# Designing an antibody Fv against a Deinococcus antibiotic biosynthesis monooxygenase

Target monooxygenase: MVISLGYVTVPAEHHAQVSQMLSDLAARTRAEQGCLDYRVSHDLEVPGRFTLVETWNSVADMQTHLALPHIGPAVEALHALGARDLSVTAYEAGDPMTML

Starting Fv: VH: QVQLQQSDAELVKPGASVKISCKASGYTFDSGIMHWVKQKPEQGLEWIGYIFASSDDTKYNEKFKGKATLTADKSSSTAYMQLNSLTSEDSAVYFCKMWFHEYWGQGTTLTVSS VL: DIVMTQSQKFMSTSLGNRVSVTCKASQNIGLGVAWFQQKPGQSPKTLIYSASVRYSGVPDRFTGSGSGTDFTLTINNVQSEDLAEYFCQQLHTYPTTFGGGTKLEIK

Co-folded model of the target and the binder:
Amino acid sequence: MVISLGYVTVPAEHHAQVSQMLSDLAARTRAEQGCLDYRVSHDLEVPGRFTLVETWNSVADMQTHLALPHIGPAVEALHALGARDLSVTAYEAGDPMTML
Amino acid sequence: QVQLQQSDAELVKPGASVKISCKASGYTFDSGIMHWVKQKPEQGLEWIGYIFASSDDTKYNEKFKGKATLTADKSSSTAYMQLNSLTSEDSAVYFCKMWFHEYWGQGTTLTVSS
Amino acid sequence: DIVMTQSQKFMSTSLGNRVSVTCKASQNIGLGVAWFQQKPGQSPKTLIYSASVRYSGVPDRFTGSGSGTDFTLTINNVQSEDLAEYFCQQLHTYPTTFGGGTKLEIK
């Protein structure tokens, strides 16, 4: 199992548009092979910062997703809208443990 | 500044093989996806395939399976495309292109001549 | 495979005019089109992706429009440096495919 954390910050004038873009991307991505979950949230402390929390069956499934032909254009659209601090980091994860 | 530097033009005979290189500089090669594109004046542009530099995972256009083989060398930040069993139909300019960024190599001209 | 058709192979115009380059997909590809400029002896340069989003550094006079199957690149106030060939590409489904190109000549 793979857990991925993504971050992106955009200017205030683009918050609504980027929220919609990322919401649509998340919905499409949750239907993909090996995507276990894909969630986008606003950061409570940094205006315009989004956090992406992704769970994938495997690194291979995540790499297949990243190579889909619409993903490159989506990344470039974020840059055109003033995105900064864009990063995505994946971690190999063991079995889930219930803590609450 | 990201740059993609491709190997020099090649003049080869039918039936030979060639290996075209694409060296990335000014960018983290391991996080990239390298695409390859063929350009002929009469047939235009054709997508050949990609390689995921971090995992060596590849995808090919069915038209180029068996013709093209994509590899990558992380230590030199270089992607390679080998073309086998060359014919005059393989004469073209070949481009590499980095995915997630819009960087193109300068092109490598391949001439297959008897 | 999705066929991208650019029906105009050649176009001729004058400085300051508006031109439109068209591209038709053989099936619905949503907004999944990019546009490229290629000058003689050079590699392609990206102008537009996702049908209408300009790539960084592309002048405002380049605009993209359309969805589904019919797409247009419009060049307003044509400049001498716009002498090039223009290609569309679908980025909806692998294998990604290109239009045949439109050569713009400036008088």

The Fv sits on a mostly helical stretch of the target, from Gln63 to Ala77, with a short loop at Leu68 and Pro69. VH covers Gln63, Leu66 and Ala67, and its CDR-H3 reaches Ile71, Gly72 and Val75. VL lies over the loop, Pro73 and Ala77. Both chains meet Glu76.

Binder residues carry a VH or VL label, and unlabelled residues belong to the target. Numbering is sequential along each chain. All structures and binding effects are model predictions, and experiments might show something different. Each variant is compared with the baseline, the best design so far.

## 1. VL Val53 to Ile

This CDR-L2 mutation is predicted to be tolerated, without benefit, so the baseline stands. Valine rests on Ala77, and the larger isoleucine also reaches Met21, but the added hydrophobic contact makes little difference here.

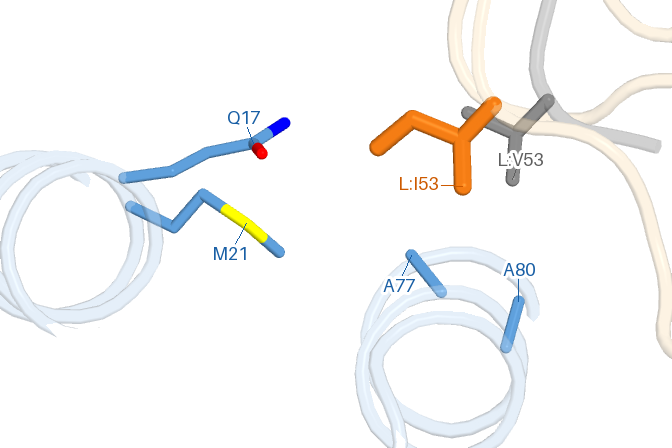
VL Val53 to Ile, with the old side chain gray, the new one orange, and target Gln17, Met21, Ala77 and Ala80 blue. Each close-up shows one of several predicted models, with close polar atoms joined by dashes; the description keeps to bonds found in a majority of the models.

## 2. VH Phe52 to Trp, VL Leu91 to Asn

The calculation favors this pair, which becomes the baseline. VH Trp52 covers Gln63 and Leu66 as phenylalanine did. VL Asn91 keeps leucine's contact with Pro73, gives up Pro69 and forms a backbone-to-backbone hydrogen bond with His70.

Elsewhere, Glu76 gains a salt bridge to VH Lys97 and a hydrogen bond to VL Tyr49, and VL Val53 meets Leu81, while VH Ser54 loses its bond to Gln63. These scattered changes suggest a shift in fit that cannot be assigned to either mutation.

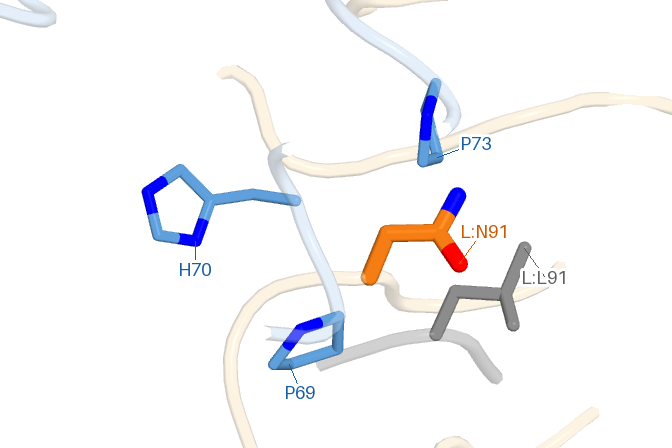
VL Leu91 to Asn beside target Pro69, His70 and Pro73.

## 3. VH Trp99 to Arg, VL Thr93 to Leu, VL Tyr94 to Leu

Together these are predicted to be severely damaging, and they are dropped. In the baseline, VH Trp99 hydrogen-bonds to the Leu66 backbone and lies against Pro69, Gly72 and Pro73. VL Tyr94 bonds to the Ala67 backbone and covers Ala67 through Pro69, while VL Thr93 only grazes Pro69.

The variant cannot be placed reliably on the target, so its contacts are unknown. Removing both aromatic rings from around the loop is a plausible cause.

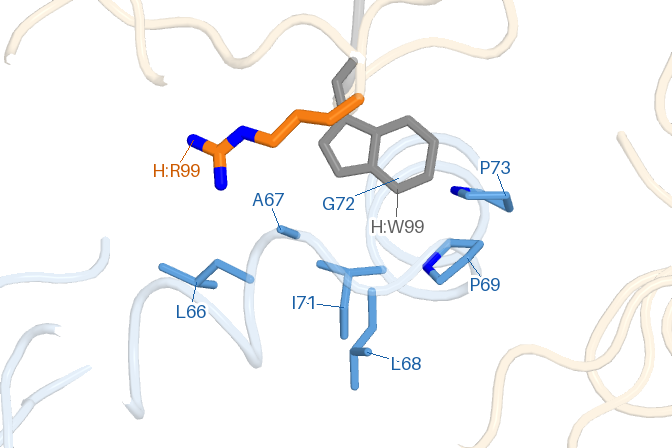
VH Trp99 to Arg with target Leu66, Pro69, Gly72 and Pro73.

## 4. VH Trp99 to His

Histidine is predicted to be advantageous and is carried forward. It preserves the bond to the Leu66 backbone and the Gly72 contact, exchanging Pro69 and Pro73 for Ala67. Glu76 loses its salt bridge to VH Lys97 but is also relieved of the nearby negative charge of VH Glu102, and VH Phe100 leaves Gly72. A smaller ring that still donates a hydrogen bond may fit this spot more easily.

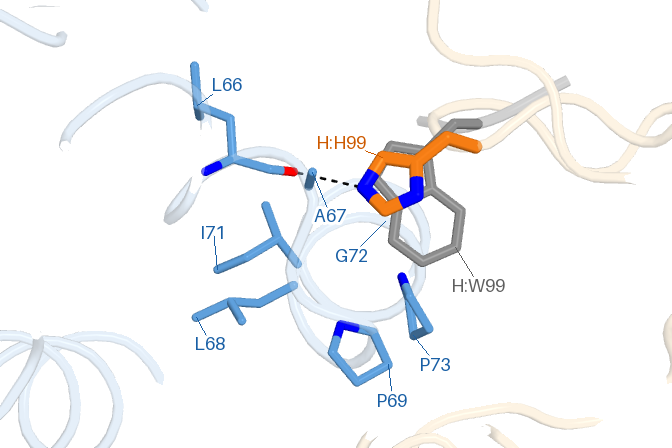
VH Trp99 to His near target Leu66, Ala67, Pro69 and Gly72.

## 5. VL Gly32 to Asp

Favored by the calculation, this CDR-L1 mutation joins the baseline. Glycine has no lasting contact, whereas aspartate forms a salt bridge with Arg28. The charge pair probably outweighs the loss of a backbone hydrogen bond from VL His92 to the same arginine.

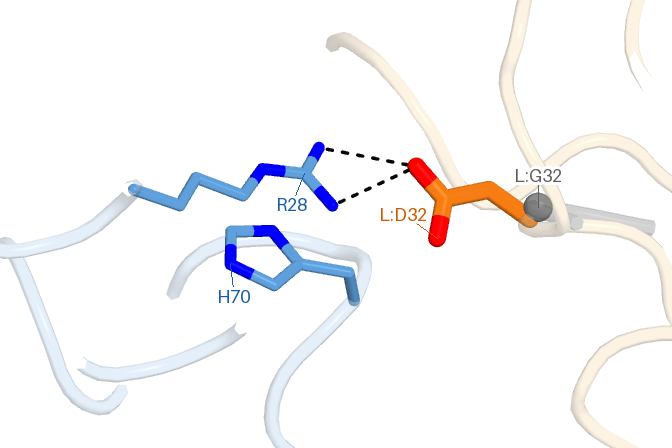
VL Gly32 to Asp with target Arg28 and His70.

## 6. VH Trp52 to Phe, VH His101 to Lys, VL His92 to Tyr

The calculation is indifferent to this set, leaving the baseline unchanged. VH Phe52 holds Gln63 and Leu66 but loses Ala67, which tryptophan reaches in the current baseline. Before and after, VH position 101 only skims Glu76, and VL position 92 only skims Arg28 and Pro69.

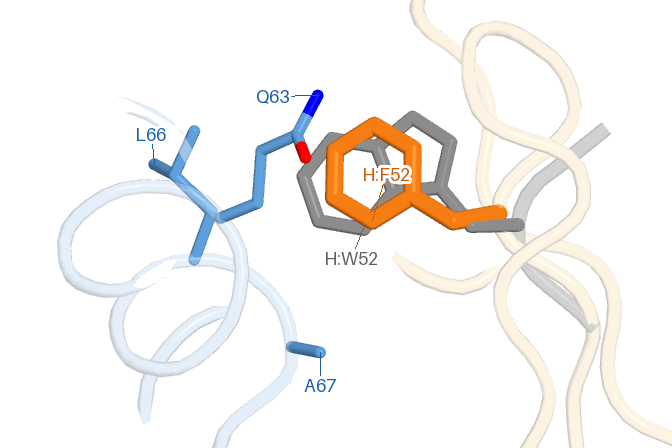
VH Trp52 to Phe beside target Gln63, Leu66 and Ala67.

## 7. VH Ser31 to Ala, VH Asp57 to Met, VH His101 to Gly

This combination is predicted to be advantageous, and all three mutations are kept. VH Met57 lies against Gln63, which aspartate hardly reached. VH Gly101 replaces a marginal contact with a hydrogen bond from its backbone to Glu76, and neighboring VH Phe100 moves from Leu66 onto Ile71 and Gly72. VH position 31 has no consistent contact either way, so the other two are likelier contributors, though neither is isolated.

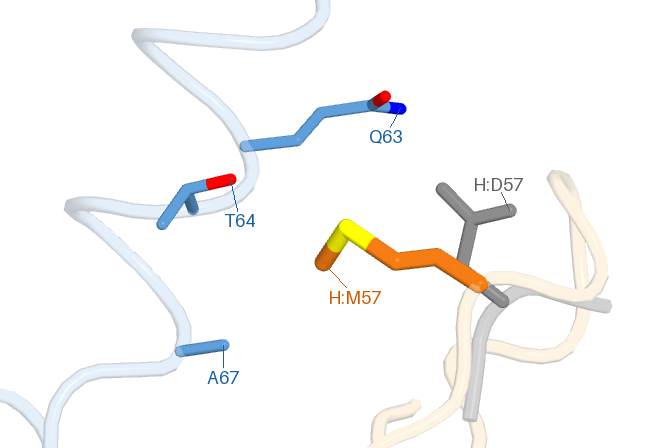
VH Asp57 to Met near target Gln63, Thr64 and Ala67.

## 8. VH Ile33 to Leu, VL Tyr94 to Met

The pair is disfavored by the calculation and discarded. VH Leu33 touches Ala67 as isoleucine does. VL Met94 keeps only Pro69, losing tyrosine's bond to the Ala67 backbone and its packing against Ala67 and Leu68. VH Trp52 also leaves Ala67, and new hydrogen bonds to Gln63 from VH Trp52, VH Ser54 and VH Ser55 do not compensate. The missing tyrosine is the likelier cause.

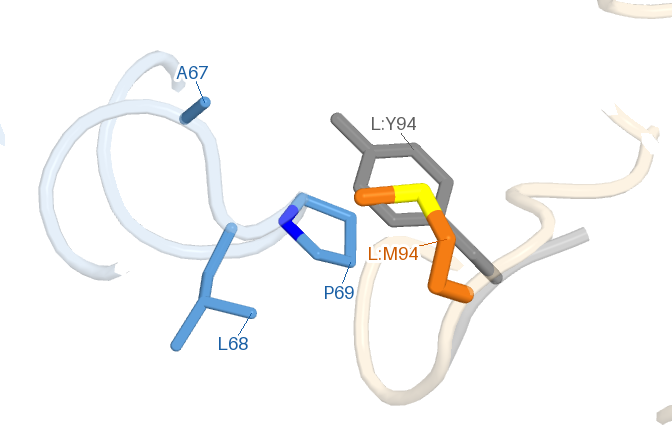
VL Tyr94 to Met with target Ala67, Leu68 and Pro69.

## 9. VH Glu102 to Asp

Shortening this side chain is predicted to be neutral, and the baseline keeps glutamate. Aspartate carries the same charge and gives up only a faint contact with Glu76.

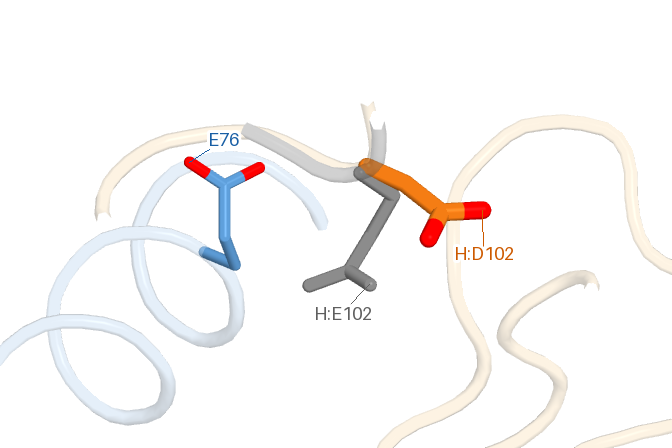
VH Glu102 to Asp with target Glu76.

## 10. VH Phe100 to Asp

Aspartate here is predicted to be damaging, so phenylalanine stays. The ring sits against Ile71, Gly72 and Val75, while aspartate merely brushes Gly72, Val75 and Glu76. The penalty probably comes from uncovering a hydrophobic patch, and perhaps from placing a negative charge near Glu76.

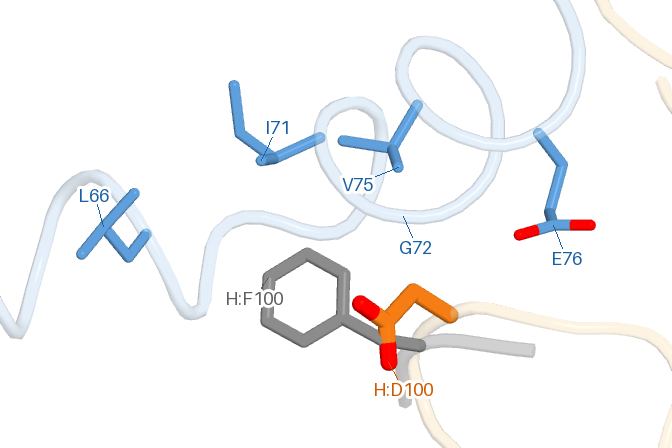
VH Phe100 to Asp beside target Ile71, Gly72, Val75 and Glu76.

## 11. VH Met57 to Leu, VL Asn91 to Leu

This variant is predicted to be tolerated and does not replace the baseline. VH Leu57 largely loses methionine's contact with Gln63. VL Leu91 gives up Pro73 but retains Pro69, which asparagine also touches in this baseline, and VL Thr96 gains a Pro69 contact. The backbone bond to His70 survives, so it does not require asparagine.

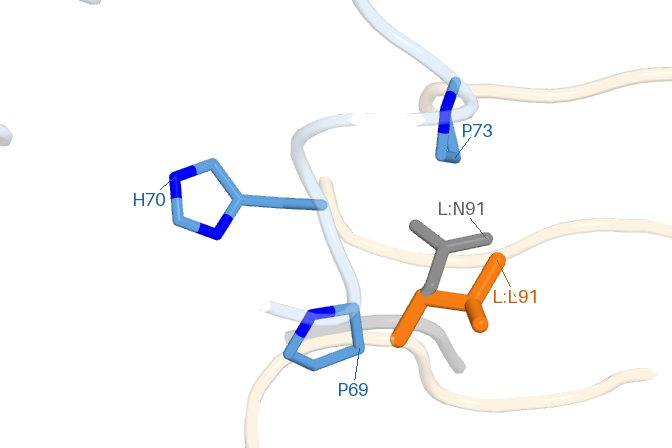
VL Asn91 to Leu near target Pro69, His70 and Pro73.

## 12. VH Glu102 to Asp, VL Val53 to Ile, VL Tyr55 to Lys, VL His92 to Tyr

The calculation favors the four together, and they enter the baseline. VH Asp102 now rests against Glu76, and VL Ile53 extends from Ala77 to Met21 and Leu81. VL Lys55 swaps a glancing contact with Glu76 for one with Ala80. VL Tyr92 lies against Arg28, where histidine made a hydrogen bond.

VH Asp102 and VL Ile53 were each neutral alone, and VL Tyr92 was part of a neutral set. The gain may come from the combination, the changed baseline or the lysine, and the contacts do not settle which.

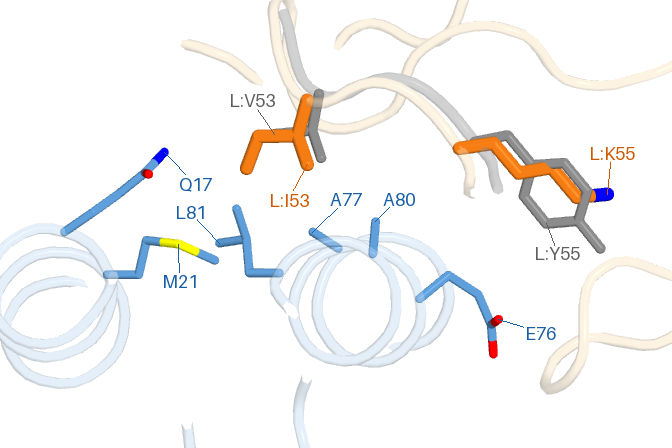
VL Val53 to Ile and VL Tyr55 to Lys with target Met21, Glu76, Ala77, Ala80 and Leu81.

## 13. VL Tyr92 to Phe

Removing the hydroxyl is predicted to be tolerated, with no gain, so tyrosine remains. Phenylalanine still lies against Arg28 and adds a backbone hydrogen bond to it, suggesting that the hydroxyl contributes little.

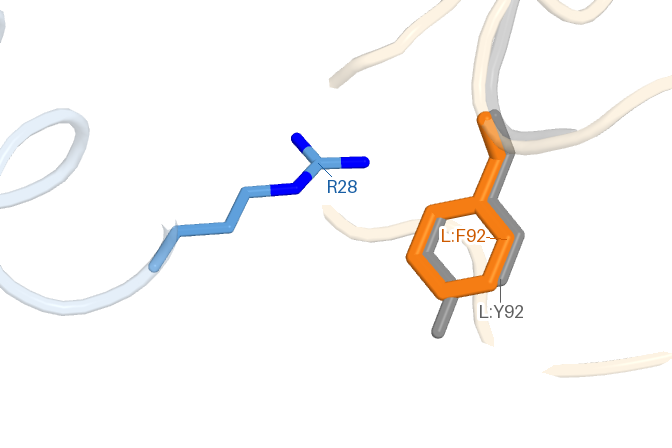
VL Tyr92 to Phe beside target Arg28.

## 14. VH Gly101 to Lys, VL Arg54 to Lys

Neither favored nor disfavored by the calculation, this pair is not adopted. VH Lys101 loses the backbone bond to Glu76, and VL position 54 stays at the fringe of Ala80. VH Phe100 shifts from Ile71 and Gly72 to Leu66, while VL Tyr49 picks up Ala80. These gains and losses may cancel.

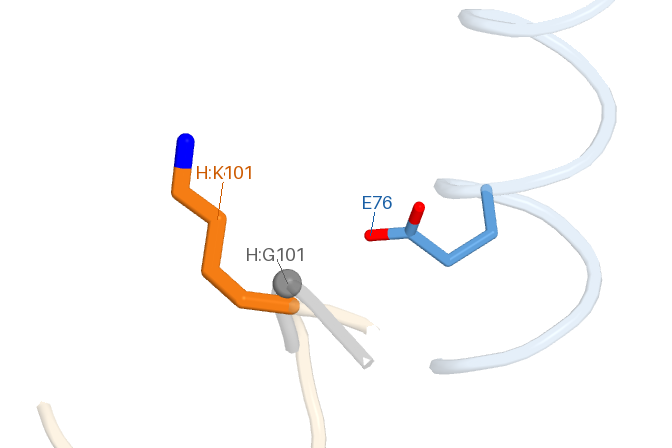
VH Gly101 to Lys with target Glu76.

## 15. VH His99 to Pro, VH Phe100 to Tyr

The double mutation is predicted to be neutral, and the baseline holds. VH Pro99 cannot donate histidine's bond to the Leu66 backbone and only grazes Gly72 and Glu76. VH Tyr100 supplies that bond instead while still covering Ile71, Gly72 and Val75, which may offset the loss. VH Ser54 and VH Ser55 also gain bonds to Gln63.

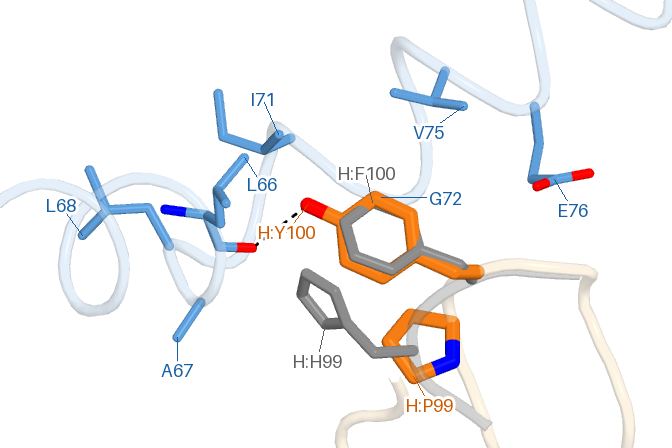
VH His99 to Pro and VH Phe100 to Tyr near target Leu66, Ile71, Gly72 and Val75.

## The resulting design

Variant 12 is the best overall. The calculation strongly favors it over the starting Fv, and its interface is predicted with confidence.

Final Fv: VH: QVQLQQSDAELVKPGASVKISCKASGYTFDAGIMHWVKQKPEQGLEWIGYIWASSDMTKYNEKFKGKATLTADKSSSTAYMQLNSLTSEDSAVYFCKMHFGDYWGQGTTLTVSS VL: DIVMTQSQKFMSTSLGNRVSVTCKASQNIGLDVAWFQQKPGQSPKTLIYSASIRKSGVPDRFTGSGSGTDFTLTINNVQSEDLAEYFCQQNYTYPTTFGGGTKLEIK

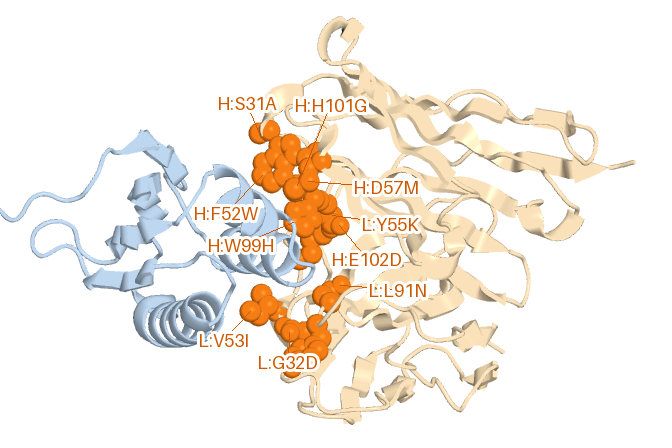
The whole final complex, with the target pale blue, the binder pale orange and side chains that differ from the start as orange spheres.

## What this target wants from a binder

The predictions favor rings and hydrogen-bond donors around target Leu66 to Val75. VL Tyr94 covers the loop and bonds to the Ala67 backbone, and an aromatic residue at VH 100 covers Ile71, Gly72 and Val75. At VH 99, histidine is preferred to tryptophan as the partner for the Leu66 backbone, although VH Tyr100 can take over that role alongside VH Pro99.

At the edge, the clearest predicted gain is aspartate at VL 32, opposite Arg28. VH Trp52 and VH Met57 near Gln63, VH Gly101 near Glu76, VL Ile53 near Met21 and an aromatic ring at VL 92 also suit the site, but they are favored only within combinations, and alternatives are tolerated.

The predictions argue against aspartate at VH 100, and against the combinations that replace VL Tyr94 with an aliphatic side chain, especially the one that also puts arginine at VH 99.